A tryptophan, the only one in the site, lies on a helix near the amino terminus of the target, a DUF35 domain-containing protein from Burkholderiaceae. The site also includes the neighbouring loop, a strand bearing two adjacent histidines, and several nonpolar side chains. The binder is a minibinder of 76 residues. All structures and changes in binding described here are computational predictions, and none has been measured.

The target sequence is: MSVRNPAPETRSPAWQSLAAATPRNGLALPHCAACGHHFYPPQRYCPQCLHGDIGYLPDSGAGVVLSVAVLHHTLEPRFAARLPVHVAAVRLDAGVALFALTDAMLAAGTRVTVWLERDDAQPDGVLRARCLSMNDTGDHA

The starting design is: MPDPDEIVRIVVRVEARSPRGPQRMVLEINLRRGRLSDAEFERAARRAARELVRELGDQMGFRIVSMRVEAERRRN

Predicted complex (target, then binder):
């Protein structure tokens, strides 16, 4: 007989704080309350002024793809079932860069929206990016 | 002379630990050669690999143990 206790998924405390502060299907970014610096990845202390007063502000997630990496192999079951996994480096309009998973290879320069995707299988979430449709914005004079 | 439009395939092999045991990843980064010297390009490729692996490790809950970076240039 085996007793299976799933190992708890452990993220850094800073990631957990980011996830807790993120709107449903949205994005929040670290922000230093002491000096106003915006940054990524989430950290315990501001990388500019070293104060520990870190908040999180909603962000649109709008940005541009810088490059795409491909994950070809992993032992992590939730990603192994979806190989190959595409990972975009994205520069947000807010000025910070991050990595987010995409459903497909995207060309550099592609406009995307980034969000934290959570569900019952991934309660701590992962960042995802999706190409913006040019026609969905309703660019009409 | 190098073609600035050449795309160089960078293979990154990662060993890591997680609460669920050992983990391994193989990633591919495709970087434009550009006008960088060979040394400048190598440094940029290693930086790109380190940044990617660090962030994926945090998102996936891994502690990185080792990373190997290999560049594969296209033959013409």
């Amino acid at each position: 007989m085996s007793v299976r206790n799933p190992a708890p998924e452990t993220r850094s405390p800073a990631w957990q704080s980011l996830a807790a502060a993120t709107p449903r299907n949205g994005l929040a970014l670290p922000h230093c309350a002491a000096c106003g610096h915006h940054f990524y990845p989430p950290q315990r202390y501001c990388p500019q002024c070293l104060h520990g007063d870190i908040g999180y502000l909603p962000d649109s997630g709008a940005g541009v793809v810088l490059s795409v990496a491909v994950l070809h192999h992993t032992l992590e079951p939730r990603f192994a079932a979806r190989l190959p996994v595409h990972v975009a480096a994205v520069r947000l309009d807010a000025g910070v860069a991050l990595f987010a998973l995409t459903d497909a290879m995207l060309a550099a320069g592609t406009r995307v929206t980034v969000w934290l995707e959570r569900d019952d299988a991934q309660p701590d979430g992962v960042l995802r990016a999706r190409c913006l449709s040019m026609n969905d914005t309703g660019d009409h004079a | 002379m190098p073609d600035p439009d050449e795309i160089v395939r960078i293979v990154v092999r990662v060993e890591a630990r997680s609460p669920r045991g050992p983990q391994r990843m193989v990633l591919e980064i495709n970087l434009r050669r550009g006008r960088l010297s060979d040394a400048e390009f190598e440094r940029a490729a290693r930086r790109a690999a380190r940044e990617l692996v660090r962030e994926l490790g945090d998102q996936m809950g891994f502690r990185i143990v080792s990373m190997r970076v290999e560049a594969e240039r296209r033959r013409n």

The binder's second strand pairs with the target through backbone hydrogen bonds to Val70, His72, His73 and Leu75, while its first helix lies against target Ala69, Val87, Phe99 and Trp15. Each trial makes one substitution in the parent sequence, the best design up to that point, and is judged against it.

The first trial puts glutamine in place of Leu52, a binder helix residue that rests against target Ala69 and Phe99. The substitution is predicted to impair binding severely. No reliable bound arrangement emerges, so the glutamine's contacts are unknown, but a polar amide is probably ill suited to this nonpolar patch.

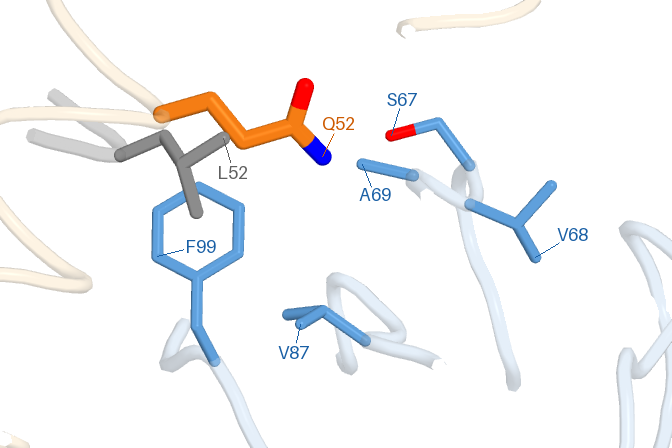
Glutamine in place of Leu52 near target Ala69, Val87 and Phe99, with the old side chain in gray, the new one in orange and target residues in blue. Each close-up shows one of several predicted models, with close polar atoms joined by dashes; the text counts only contacts that most of the models share.

On the binder strand, tyrosine is tried in place of Leu27, which contacts target Leu71. This variant is predicted to bind more weakly. Tyrosine still meets Leu71, while binder Asp58 gains hydrogen bonds to target Arg11 and Ser12 and binder Met60 leaves target Glu76. These shifts do not clearly explain the result, though the larger ring may fit less comfortably.

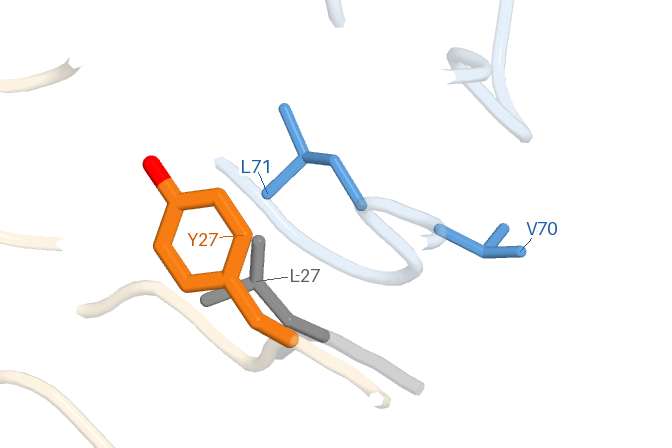
Tyrosine in place of Leu27, beside target Val70 and Leu71.

The next trial sets tyrosine in place of binder Arg24, which lies against target Leu75 and shares a backbone hydrogen bond with it. The change is predicted to impair binding. The ring rests on target His73, both Leu75 contacts disappear, and binder Gln23 loses its hydrogen bond to target Glu76. Aromatic packing apparently does not repay these losses.

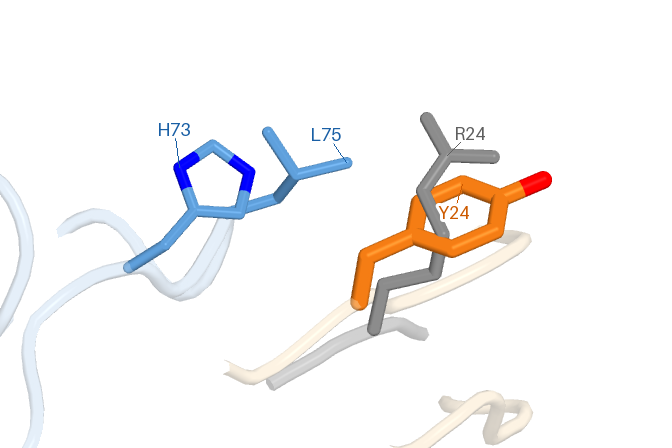
Tyrosine in place of Arg24, with target His73 and Leu75.

Binder Gln23 touches target Leu75 and hydrogen bonds to the backbone of Glu76. With arginine in place of this glutamine, the design is predicted to bind far more weakly. The complex cannot be modelled with confidence, so any explanation is tentative: the longer, charged side chain may be unable to reproduce the amide's fit against the target backbone.

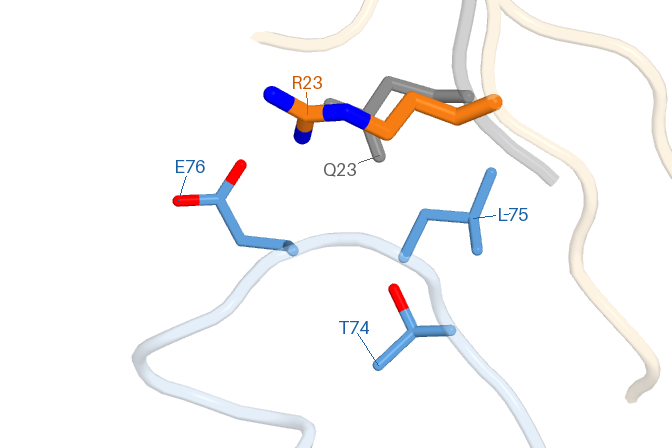
Arginine in place of Gln23, laid onto the earlier design's pose near target Thr74, Leu75 and Glu76.

Tyrosine is then introduced in place of Met25, a binder strand residue in contact with target Leu71 and Thr74. It is predicted to impair binding greatly, and again the binder has no dependable placement. A flexible methionine can plausibly adapt to a space that a rigid ring cannot.

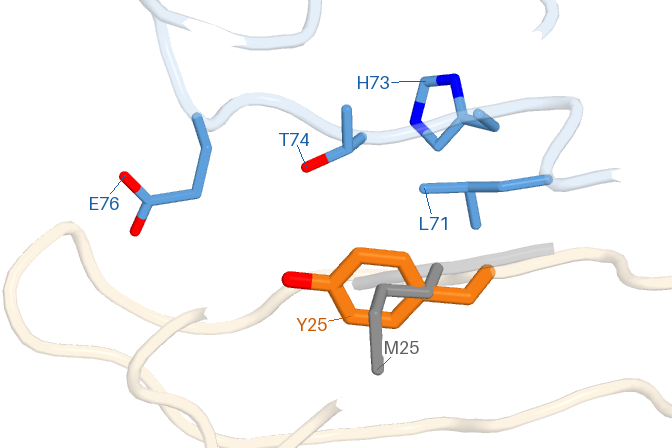
Tyrosine in place of Met25, among target Leu71, His73, Thr74 and Glu76.

Toward the end of the binder helix, leucine goes in place of Met60, which leans on target Glu76 and Phe79. The variant is predicted to bind much more weakly. Leucine keeps Phe79 but loses Glu76, and the backbones of binder residues 60 and 58 gain hydrogen bonds to target Arg78 and Arg11, respectively. The contacts hardly account for so large an effect, although methionine's unbranched reach may matter.

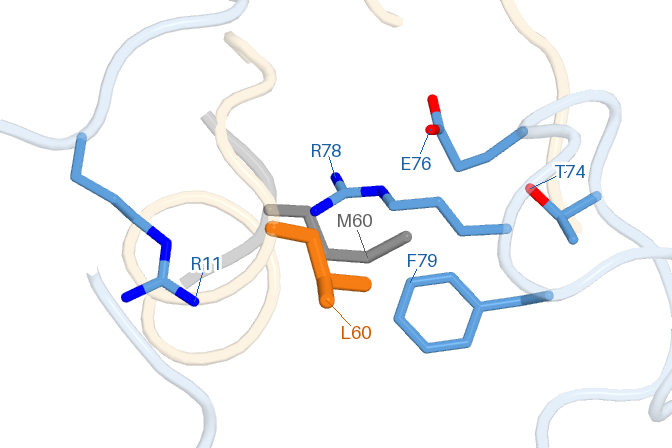
Leucine in place of Met60, near target Glu76, Arg78 and Phe79.

Another trial puts aspartate in place of binder Arg24, whose packing and backbone pairing both involve target Leu75. This substitution is predicted to improve binding and enters the parent sequence. Aspartate hydrogen bonds to target His73, and the backbone pairing with Leu75 is lost. Elsewhere, the backbone of binder Asp58 bonds to target Arg11, and binder Met60 parts from target Glu76. A carboxylate likely suits the histidine, which can donate a hydrogen bond and sometimes carries a positive charge.

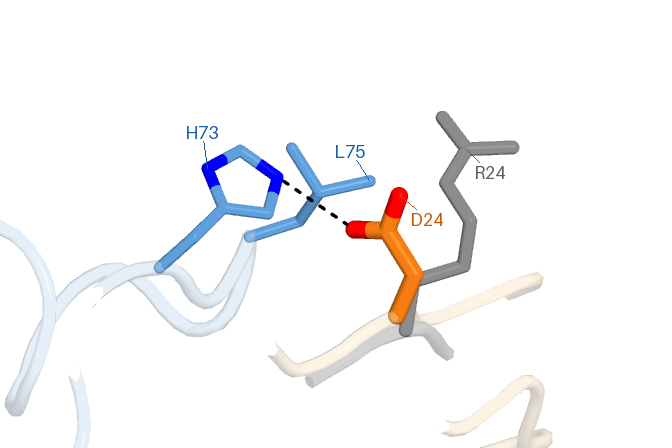
Aspartate in place of Arg24, with target His73 and Leu75.

In the new parent sequence, binder Asp58 engages target Arg11 through a backbone hydrogen bond. Glutamate in place of Asp58 is predicted to improve binding, and it is carried forward. It retains that bond, adds hydrogen bonds to both the backbone and side chain of target Ser12, and settles against Trp15. The extra methylene seems to bring the carboxylate within better reach of the serine while offering some surface to the indole ring.

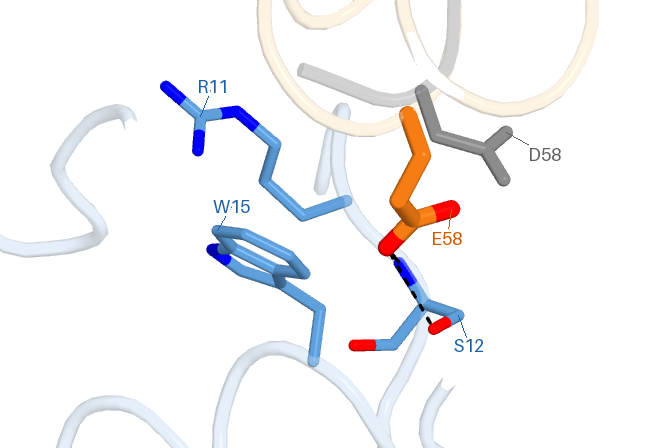
Glutamate in place of Asp58, beside target Arg11, Ser12 and Trp15.

Glutamate is next tried in place of binder Asp24, which at this stage hydrogen bonds to target His73 and touches Leu75. The design is predicted to bind more tightly, so the parent sequence now holds Glu24 and Glu58. Glu24 lies against both His73 and Leu75, and its backbone bonds to target Thr74. The longer side chain probably improves packing while keeping a negative charge near the histidine, even without the direct hydrogen bond.

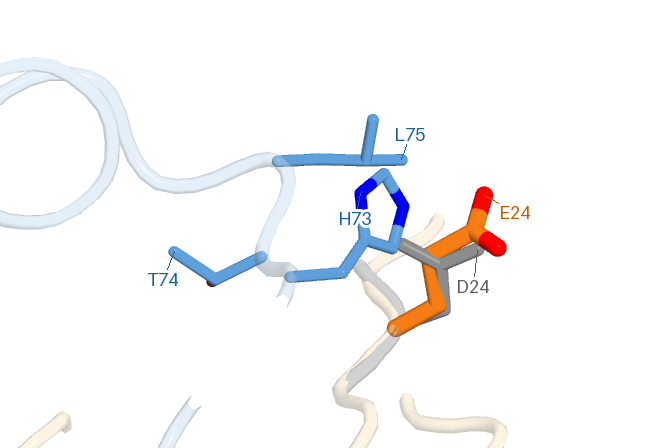
Glutamate in place of Asp24, with target His73, Thr74 and Leu75.

Arginine in place of Glu24 returns the starting residue to a binder position that now contacts target His73, Thr74 and Leu75. It is predicted to impair binding sharply. Arginine keeps the Leu75 packing and restores the backbone pairing there, and binder Met25 regains Thr74, but position 24 loses both His73 and Thr74. The result suggests that an acidic group near the histidine is worth more than the restored pairing.

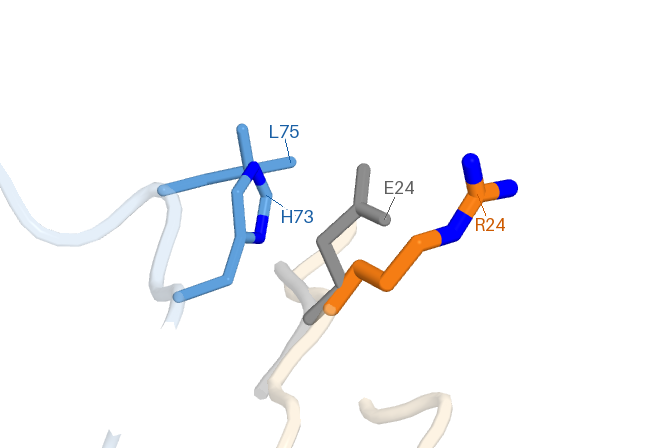
Arginine in place of Glu24, next to target His73 and Leu75.

A neutral amide follows, with asparagine in place of binder Glu24 and its contacts along target His73 to Leu75. This variant is predicted to bind more weakly. Only the Leu75 contact survives. Asparagine is both shorter and uncharged, so the two effects cannot be separated, but the similarly sized aspartate does engage His73, which points to a role for charge.

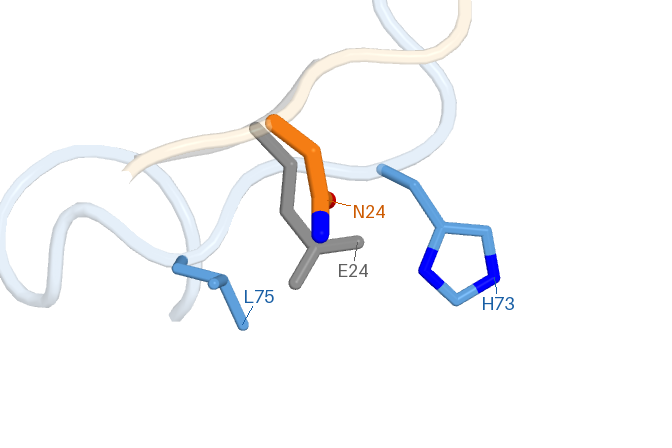
Asparagine in place of Glu24, next to target His73 and Leu75.

Back on the binder helix, alanine is set in place of Leu52, the residue covering target Ala69 and Phe99. The design is predicted to bind far more weakly. Alanine reaches only Phe99, and hydrogen bonds are lost from binder Glu55 to target Tyr40 and from binder Glu58 to the target Ser12 backbone. Binder Asn30 newly pairs with target Val68, and binder Met60 meets target Leu71 and Thr74. Taken with the glutamine trial, this implies that position 52 needs bulk as well as nonpolar character.

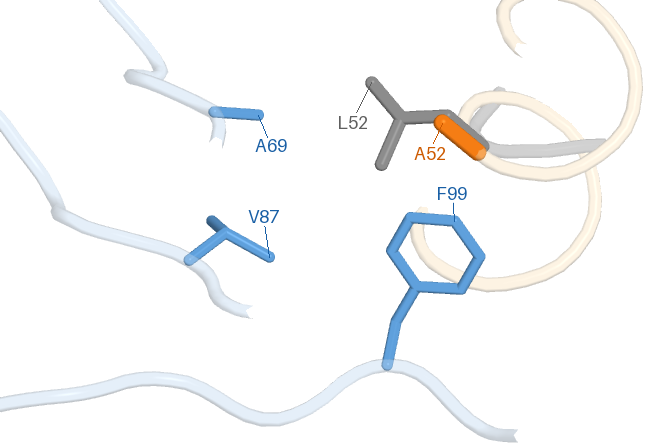
Alanine in place of Leu52, facing target Ala69, Val87 and Phe99.

Binder Glu58 hydrogen bonds twice to target Ser12 and rests on Trp15. Lysine in place of this glutamate is predicted to impair binding severely. It merely grazes target Pro41, while binder Leu52 loses target Ala69 and binder Glu55 loses target Tyr40. An ammonium group cannot accept hydrogen bonds as a carboxylate does, and nearby target Arg11 may also repel it.

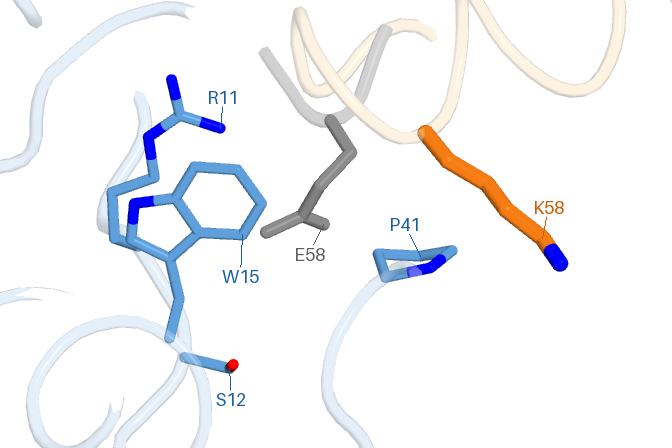
Lysine in place of Glu58, with target Arg11, Ser12, Trp15 and Pro41.

The next substitution is methionine in place of Glu51, a binder helix residue that only brushes target Phe99. Predicted binding is essentially unchanged, and the parent sequence stays as it is. Methionine makes the same marginal contact, suggesting that the position is too peripheral for a nonpolar side chain to add much.

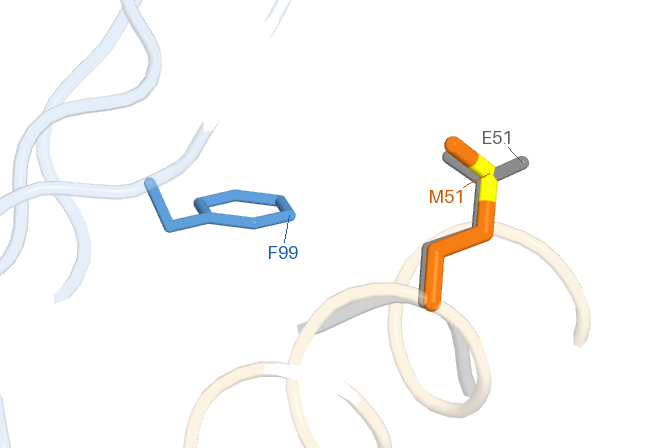
Methionine in place of Glu51, near target Phe99.

In a binder loop, asparagine goes in place of Arg20, which in the parent sequence forms a salt bridge with target Glu9. The variant is predicted to bind about as tightly and is not adopted. Asparagine finds no lasting partner, although the backbone of binder Gly61 gains a hydrogen bond to target Thr10. The salt bridge may contribute little, as is common between flexible loops, or the new bond may offset its loss.

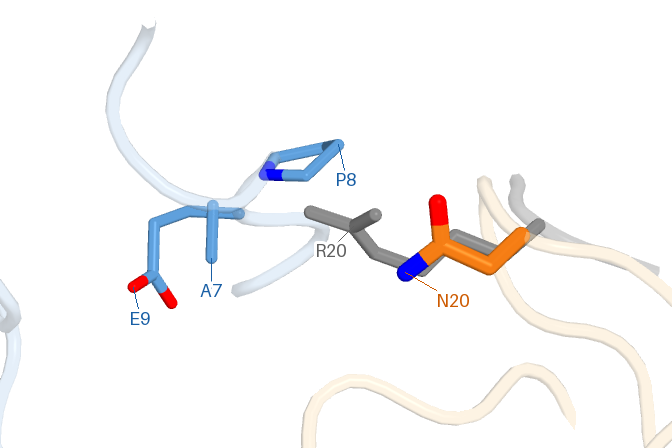
Asparagine in place of Arg20, near target Ala7, Pro8 and Glu9.

Glutamine in place of Glu58 keeps the length but removes the charge of the binder residue that meets target Ser12 and Trp15. This design is predicted to bind much more weakly. Glutamine holds no consistent contact with the target, binder Glu55 loses its hydrogen bond to target Tyr40, and binder Gln59 separates from target Leu127. Because the two side chains are so alike in shape, the carboxylate itself appears to be what matters.

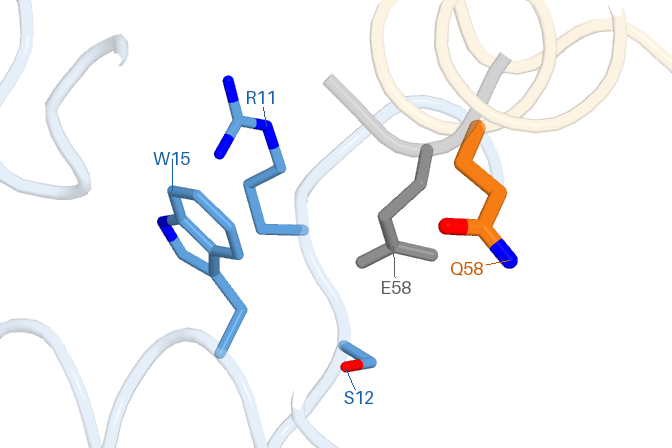
Glutamine in place of Glu58, beside target Arg11, Ser12 and Trp15.

Histidine is tried in place of Phe62, a binder loop residue lying against target Glu76. It is predicted to leave binding about the same, and phenylalanine is retained. Histidine preserves the packing and adds a hydrogen bond to Glu76, while binder Glu24 loses its backbone bond to target Thr74. The gain and loss may roughly cancel.

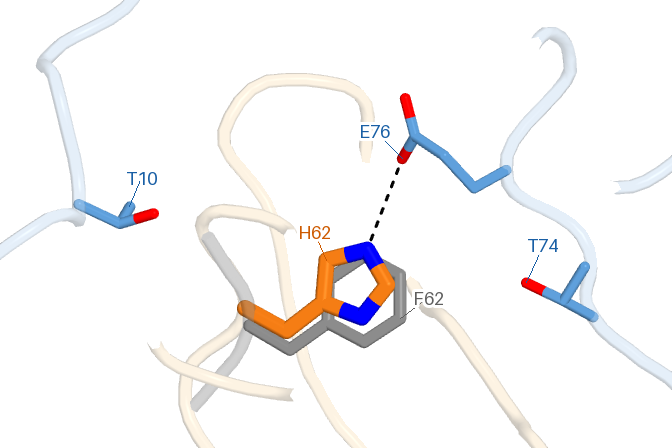
Histidine in place of Phe62, with target Thr10, Thr74 and Glu76.

On the binder strand, phenylalanine is put in place of Met25, which in the parent sequence contacts target Leu71. The substitution is predicted to impair binding. The ring touches both Leu71 and Thr74, but the backbone bond from binder Glu24 to Thr74 is lost. As with tyrosine here, a rigid ring may disturb the neighbouring backbone.

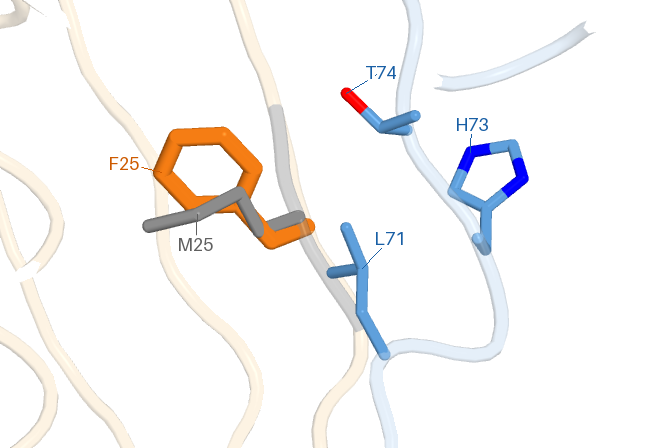
Phenylalanine in place of Met25, among target Leu71, His73 and Thr74.

The best design overall carries glutamate in place of Arg24 and glutamate in place of Asp58. Its interface is modelled with confidence, and it is predicted to bind far more tightly than the starting design.

Its sequence is: MPDPDEIVRIVVRVEARSPRGPQEMVLEINLRRGRLSDAEFERAARRAARELVRELGEQMGFRIVSMRVEAERRRN

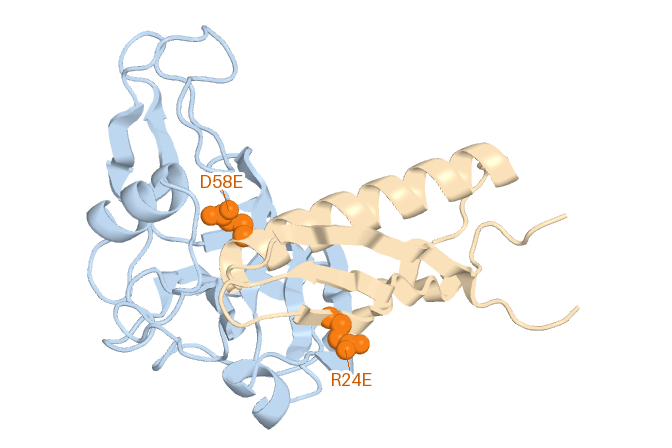
The whole final complex, with the target in pale blue, the binder in pale orange and the substituted side chains, Glu24 and Glu58, as orange spheres.

Against this target, the predictions favor a binder that pairs a strand with target Val70 to His73, here through Val26 and Glu28, and lays a helix across the adjoining nonpolar surface. They favor glutamate at two binder positions: 24, beside target His73 and Leu75, and 58, beside target Ser12 and Trp15. Both charge and length seem to count, since aspartate and neutral amides do less well and positive residues do far worse. Binder Glu55, Leu56 and Gln59 also contact the target, though no trial varies them.

The predictions also favor keeping a bulky nonpolar leucine at binder position 52, leucine at 27, a hydrogen-bonding glutamine at 23 and flexible methionines at 25 and 60. They argue against aromatic rings at 24, 25 and 27, a small or polar residue at 52, arginine at 23 and leucine at 60. Positions 20, 51 and 62 appear more permissive, on the evidence of one substitution each.